User: The target is the protein with UniProt accession Q10081: MSNLEFVYKYFNSLDVKELYDIYLLRTNVFVVEQKCAYPEVDEIDLKCGHLMLRNANGKLVAYARLIPEQQQTVRIGRVVVDPDERKNGYGRKLMLQALETSKQEFSSSKTFVLSSQEYAQPLYRSVGFKKCSDAYLEDGIPHVEMRLEL

The starting antibody Fv, numbered sequentially along each chain, is: VH: QVQLVQSGAEVKKPGSSVKVSCKASGYTFTSYWMHWVRQAPGQGLEWIGVIDPSDSSTDYNQKFKGRATITADKSTSTAYMELSSLRSEDTAVYYCARTGFEFYDTPFDYWGQGTLVTVSS VL: QIQLTQSPSSLSASVGDRVTITCSASQLITYMYWYQQKPGKAPKAWIGGASELESGVPSRFSGSGSGTDYTLTISSLQPEDFATYYCQQYKSYPLTFGGGTKVEIK

In silico complex, binder last:
């Protein structure tokens, strides 16, 4: 039996172990696995919400950050699933919770956005996002803006 | 039990058009993107384009230069690919393929059986 | 658009041999995908992103690599592994495939 727990905290409420777990997961996937050789940790982390999915053993298995923007918009970024926990549907579960948590934490939010690599579009589509731009380069990698309206 | 069942083989003359169908069953048609991929005899795979059946938005390989038209009919759960101004090099097996939506999964998780289109004078 | 170069285009090996197929991308990509195709059949999903084996794929198959250079390895070739293997990228449209590697058993 798998008991999953979502934990949401803004940066200043994270404890040291939570911050360590988040950066370990993000750097292992984005920097080590994907070879994105640019600063993974940025100042946005200091002013956004951090959504964590933990399993029954307390392992961080999925993560996203929730960034409030102007015009009643929340940006979802740094969406990642632990390499050993893939194919369990955690990416989709994480995205559904990200939408729900954003509605609760940013109660005026009407629009949700993200910048998706091409391969990731189908997952975001499955939870209601639609492509809303042509491809553009972000650090040399093609991305598209995707949007969900309430 | 996801199934993609394609229309039968066709023989066409140069300059004509062909429309291949792909009927989906076993899943919610409008929730998944549908791609078209072809394979000339003894050759590799070539991507033609994609449709989102929920809103009919499409994207195409530029190589087909407006000759390919991909459509979907929600009421019959059927995708179509039409290729016009046929040439002998368009002789190929044409596949429909569904995009799975899990991160890290192989993009084309289910394929139709293929439709042989032969273009000869 | 991103070109994928597979090598070799064909190979012949004995049952039990270790077989390695390479796929090189013309640009940095995030993940390489692999399909197996047997004669007269549609391709089958085989190895997903980050080298994750698809359901039902024998553990003798593995994927490795990053950046522009990727490999598919069969640790101990079996008769049922006769097929053509294709790599695929999904970094940018148009989606592209490698030219294929036909594996034949001596």

All structures and binding changes here are computed, not measured.

The first candidate is VH T99V, in CDR-H3, where Thr99 rests against target Pro122. Is it neutral for binding?

Expert: No, it is predicted to be detrimental, and no reliable complex emerges. Valine is about the size of threonine but lacks its hydroxyl, so polarity may matter here.

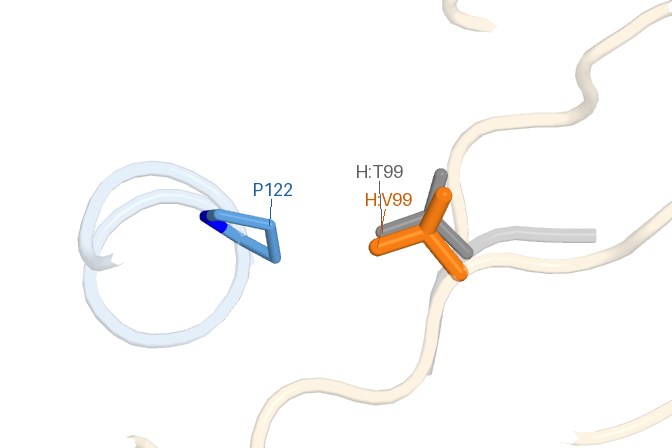
VH T99V beside target Pro122, with the old side chain gray, the new one orange and target residues blue. Here and below, any dashes link polar atoms that lie close in one sampled model; a bond that most other predictions lack is treated as absent in the text.

User: How does VH T99Q, at that same Pro122 contact, bind compared with the parent?

Expert: About equally in the predictions, so the parent stays. Gln99 still meets Pro122. Nearby changes may cancel out: VH Asp55 gains a salt bridge to target Arg125, while VH Thr30 loses its backbone hydrogen bond to that arginine.

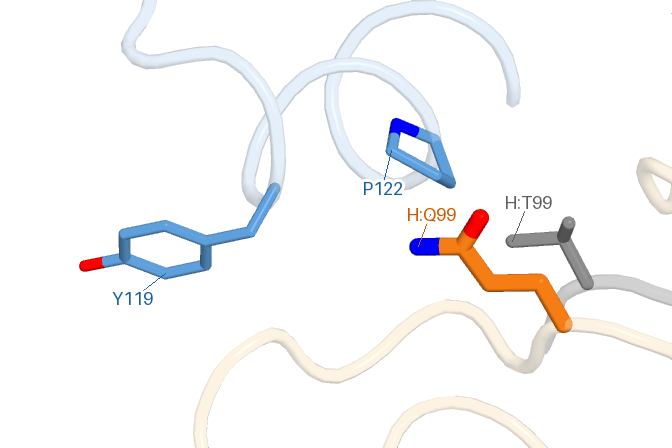
VH T99Q with target Tyr119 and Pro122.

User: VL Tyr93, in CDR-L3, only grazes target Glu118. Would Y93H help or hurt?

Expert: It is predicted to hurt badly, leaving the antibody without a dependable placement. So slight a contact doesn't explain the loss, though the larger ring may support the loop.

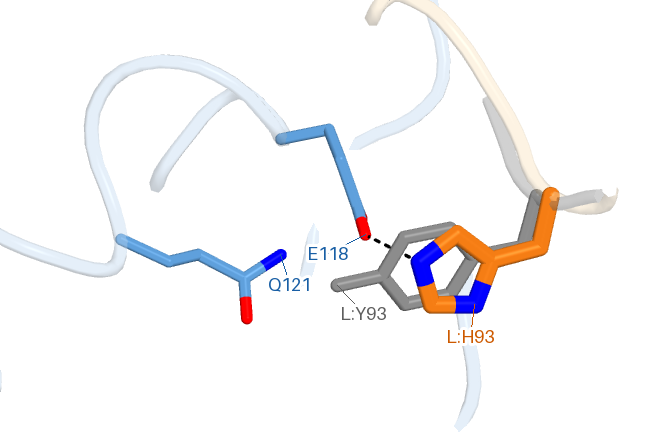
VL Y93H with target Glu118 and Gln121.

User: Does VH T99E improve complementarity where Thr99 meets target Pro122?

Expert: Yes, modelled binding improves, and this becomes the parent. Glu99 keeps the Pro122 contact, VH Phe101 gains a backbone hydrogen bond with target Leu123, and VL Ala50 meets target Glu33, although a few other contacts lapse. Since glutamine is neutral and valine harmful, the negative charge probably helps, perhaps because this target helix also carries Arg125.

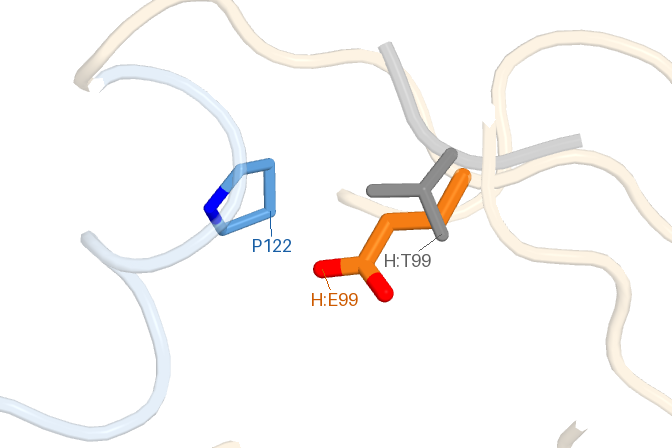
VH T99E beside target Pro122.

User: VH Glu102, in CDR-H3, brushes target Gly89. Would ordering E102Q give me a better binder?

Expert: No, expect a far worse one. No convincing bound structure results. Glutamine nearly preserves the shape, which suggests that the carboxylate matters more than its sparse contact implies.

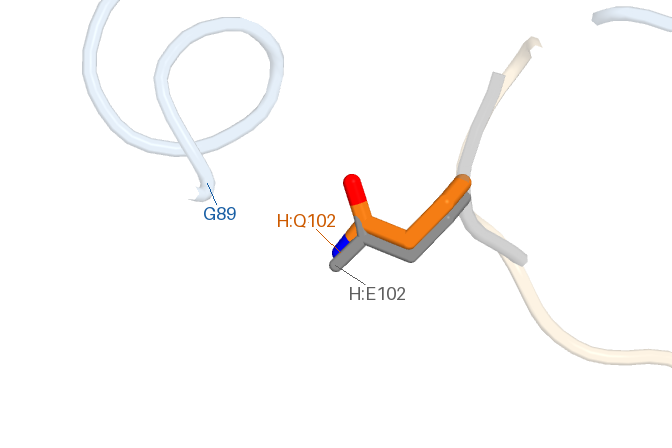
VH E102Q beside target Gly89.

User: VH Asp55, in CDR-H2, has no lasting target contact in the parent. Is D55S neutral?

Expert: No, it is strongly detrimental in the prediction, and the binding geometry becomes uncertain. Direct contacts don't account for this. Attraction to target Arg125 and Lys130, which this loop faces, is one possibility.

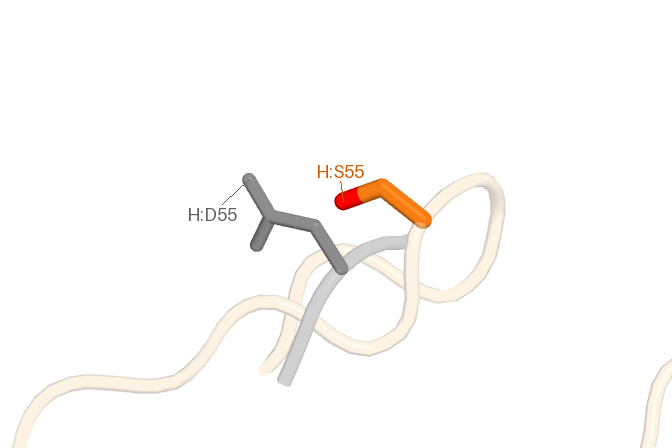
VH D55S, with no target residue near enough to draw.

User: Returning to VH Glu102 and its light touch on target Gly89, how does E102M compare with the parent?

Expert: It is predicted to bind much more weakly, again without a trustworthy complex. Both a polar and a hydrophobic replacement fail, strengthening the inference that the charge is needed.

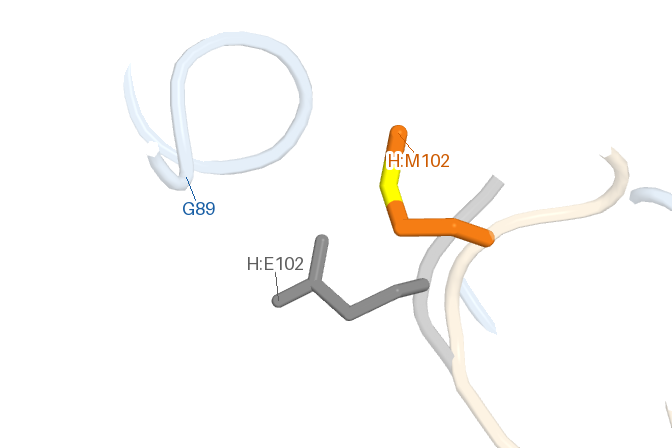
VH E102M beside target Gly89.

User: VH Phe101 lies against target Pro122 and Ser126 and bonds to the Leu123 backbone. VL Lys91, in CDR-L3, touches target Ile141 and Pro142. Would VH F101Y with VL K91T help or hurt?

Expert: The pair is predicted to help greatly, and both carry forward. Tyr101 keeps the old contacts and also reaches target Arg92, while Thr91 retains only Ile141. VH Asp52, Ser54 and Asp55 gain polar contacts with target Lys130. Tyrosine's hydroxyl may suit the arginine's polar surroundings, and removing a lysine may favor approach to a basic surface, but neither substitution can be credited alone.

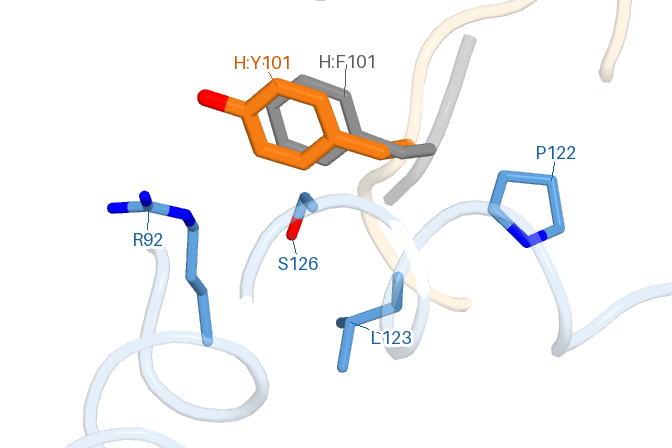
VH F101Y with target Arg92, Pro122, Leu123 and Ser126.

User: VL Leu28, in CDR-L1, contacts target Ile141, and VL Ala50, in CDR-L2, contacts target Glu33. Do L28F and A50R together improve complementarity?

Expert: No, computed binding worsens. Phe28 adds target Lys35, and Arg50 forms a salt bridge with Glu33 but also presses against target Pro83 and Arg86. Repulsion between the arginines may outweigh the gains, although this candidate doesn't separate the substitutions.

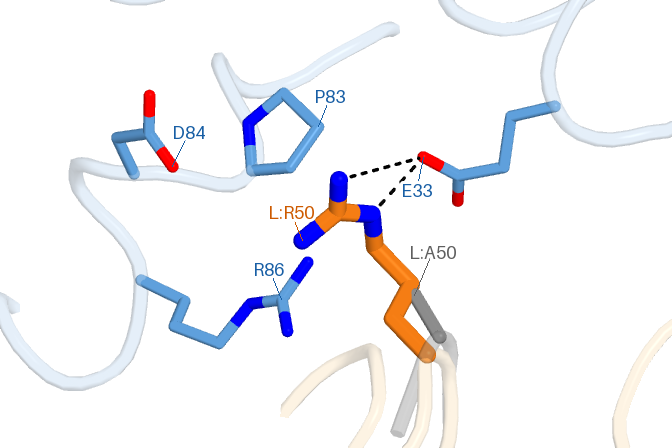
VL A50R with target Glu33, Pro83, Asp84 and Arg86.

User: VH Tyr104, in CDR-H3, leans on target Arg86, while VL Ser92, in CDR-L3, skims target Glu118 and Pro142. Would ordering VH Y104E with VL S92V get me a better binder?

Expert: No, a worse one is predicted. Val92 settles against Pro142, and Glu104 makes a salt bridge with Arg86 but sits close to target Glu33. That repulsion or the missing ring could be responsible, though valine may contribute. With opposite target charges side by side, this patch seems awkward for either charge.

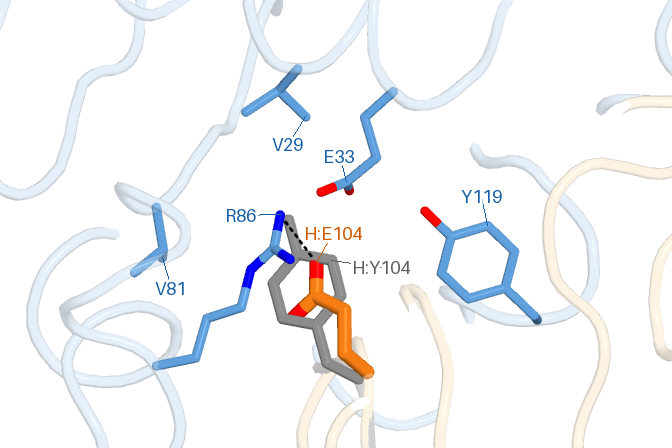
VH Y104E with target Glu33, Val81, Arg86 and Tyr119.

User: Is VL L28Y with VL G48Y neutral? Leu28 touches target Ile141, and framework Gly48 makes no consistent contact.

Expert: No, it is predicted to be beneficial, and this candidate becomes the parent. Tyr28 keeps Ile141, adds target Gln34 and Lys35, and hydrogen-bonds to the Gln34 backbone. Tyr48 lies against target Lys87, while VH Glu102 gains hydrogen bonds to the backbone of target Lys87 and Gly89. Both rings plausibly extend the interface, with their separate shares unknown.

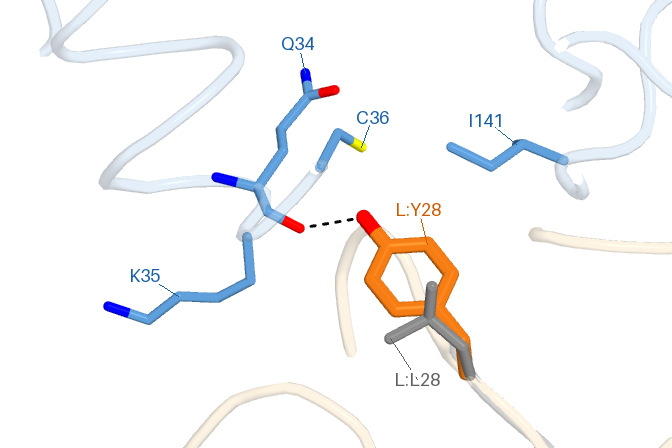
VL L28Y with target Gln34, Lys35, Cys36 and Ile141.

User: VH Tyr104 now contacts target Val81, Arg86 and Tyr119 and hydrogen-bonds to the Val81 backbone. How does Y104Q bind relative to the parent?

Expert: Far more weakly, according to the prediction. Gln104 still touches Arg86 and Tyr119 and hydrogen-bonds to Arg86, but loses Val81 entirely. Together with the glutamate candidate, this suggests that the site needs tyrosine's bulk and reach.

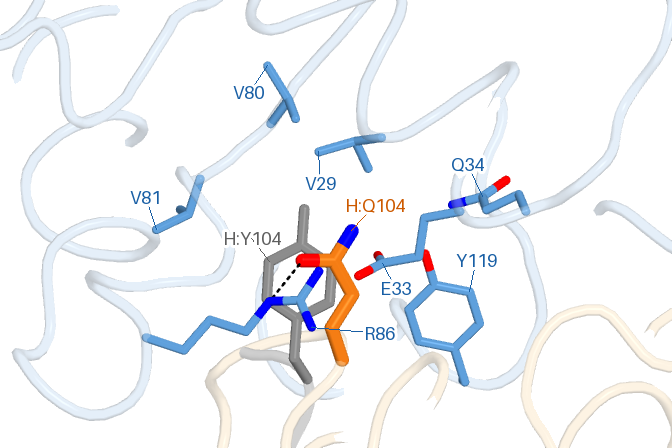
VH Y104Q with target Val81, Arg86, Tyr119 and their neighbors.

User: VL Tyr28 contacts target Gln34, Lys35 and Ile141. In the same loop, Tyr31 hydrogen-bonds to target Glu33 and Gln34 and rests on Tyr119. Would Y28L with Y31R help or hurt?

Expert: They are expected to hurt severely, and the complex can't be placed with confidence. Earlier parents tolerate Leu28, so suspicion falls mainly on replacing the Tyr31 ring with a flexible, positive side chain, though that substitution isn't isolated.

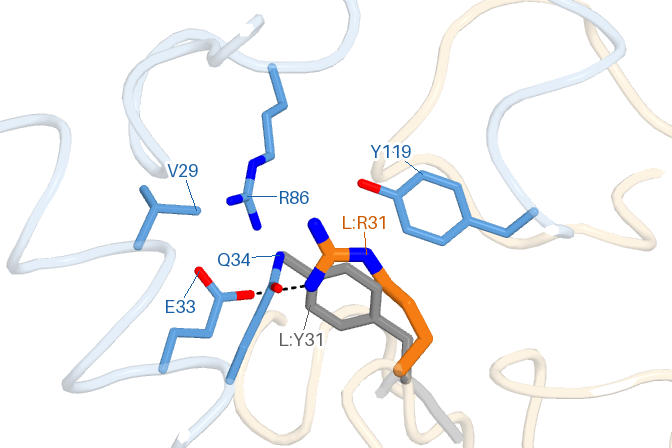
VL Y31R with target Glu33, Gln34, Arg86 and Tyr119.

User: VH Val50, in CDR-H2, has no persistent target contact. Does V50E improve complementarity?

Expert: Yes, predicted binding improves, and the substitution is kept. Glu50 forms a salt bridge with target Arg125, which also gains a salt bridge from VH Glu99 and a hydrogen bond from VL Tyr93, while losing its bonds to VH Thr30 and Asp52. The arginine appears better accommodated by its new partners.

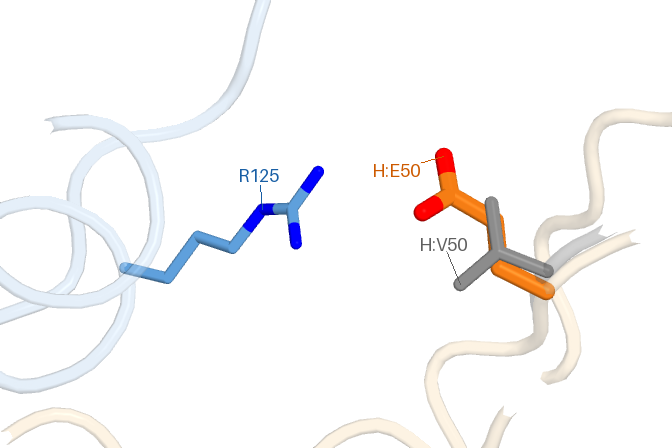
VH V50E beside target Arg125.

User: Which candidate is best overall?

Expert: That last one, which carries VH V50E, T99E and F101Y with VL L28Y, G48Y and K91T. It is predicted to bind far better than the start, with a confidently modelled interface.

Its sequence is: VH: QVQLVQSGAEVKKPGSSVKVSCKASGYTFTSYWMHWVRQAPGQGLEWIGEIDPSDSSTDYNQKFKGRATITADKSTSTAYMELSSLRSEDTAVYYCAREGYEFYDTPFDYWGQGTLVTVSS VL: QIQLTQSPSSLSASVGDRVTITCSASQYITYMYWYQQKPGKAPKAWIYGASELESGVPSRFSGSGSGTDYTLTISSLQPEDFATYYCQQYTSYPLTFGGGTKVEIK

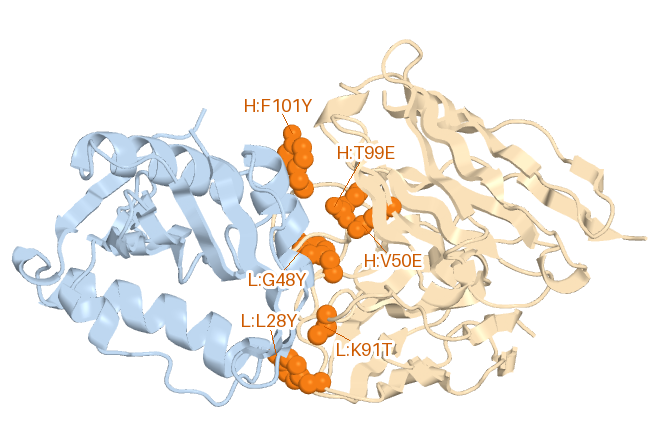
The final complex, with the target pale blue, the binder pale orange and side chains that differ from the start as orange spheres.

User: What does this target want from a binder?

Expert: The predictions favor acidic side chains facing its basic residues: VH Glu50 and Glu99 at target Arg125, VH Asp52 and Asp55 at Lys130, VH Asp59 at Lys131, and VH Asp105 and VL Glu54 at Lys87. They also favor keeping VH Glu102 by the backbone of target Lys87 and Gly89.

Aromatic rings supply much of the modelled packing. VH Tyr101 covers target Pro122 and Ser126, VH Phe103 meets hydrophobic Val79, Val81 and Leu123, and VH Tyr104 reaches the Val81 backbone. VL Tyr28 and Tyr31 bond to target Gln34, VL Tyr48 meets Lys87, and VL Tyr90 and Tyr93 sit against Glu118. Support for VH Tyr101 and VL Tyr28, Tyr48 and Thr91 comes only from paired substitutions.

The predictions disfavor removing the charge at VH 55 or 102, putting valine at VH 99, replacing VH Tyr104 or VL Tyr93, and probably replacing VL Tyr31 or adding charge beside the target's Glu33 and Arg86 pair. They also favor caution with residues that make little direct contact, since changing those can be among the costliest moves.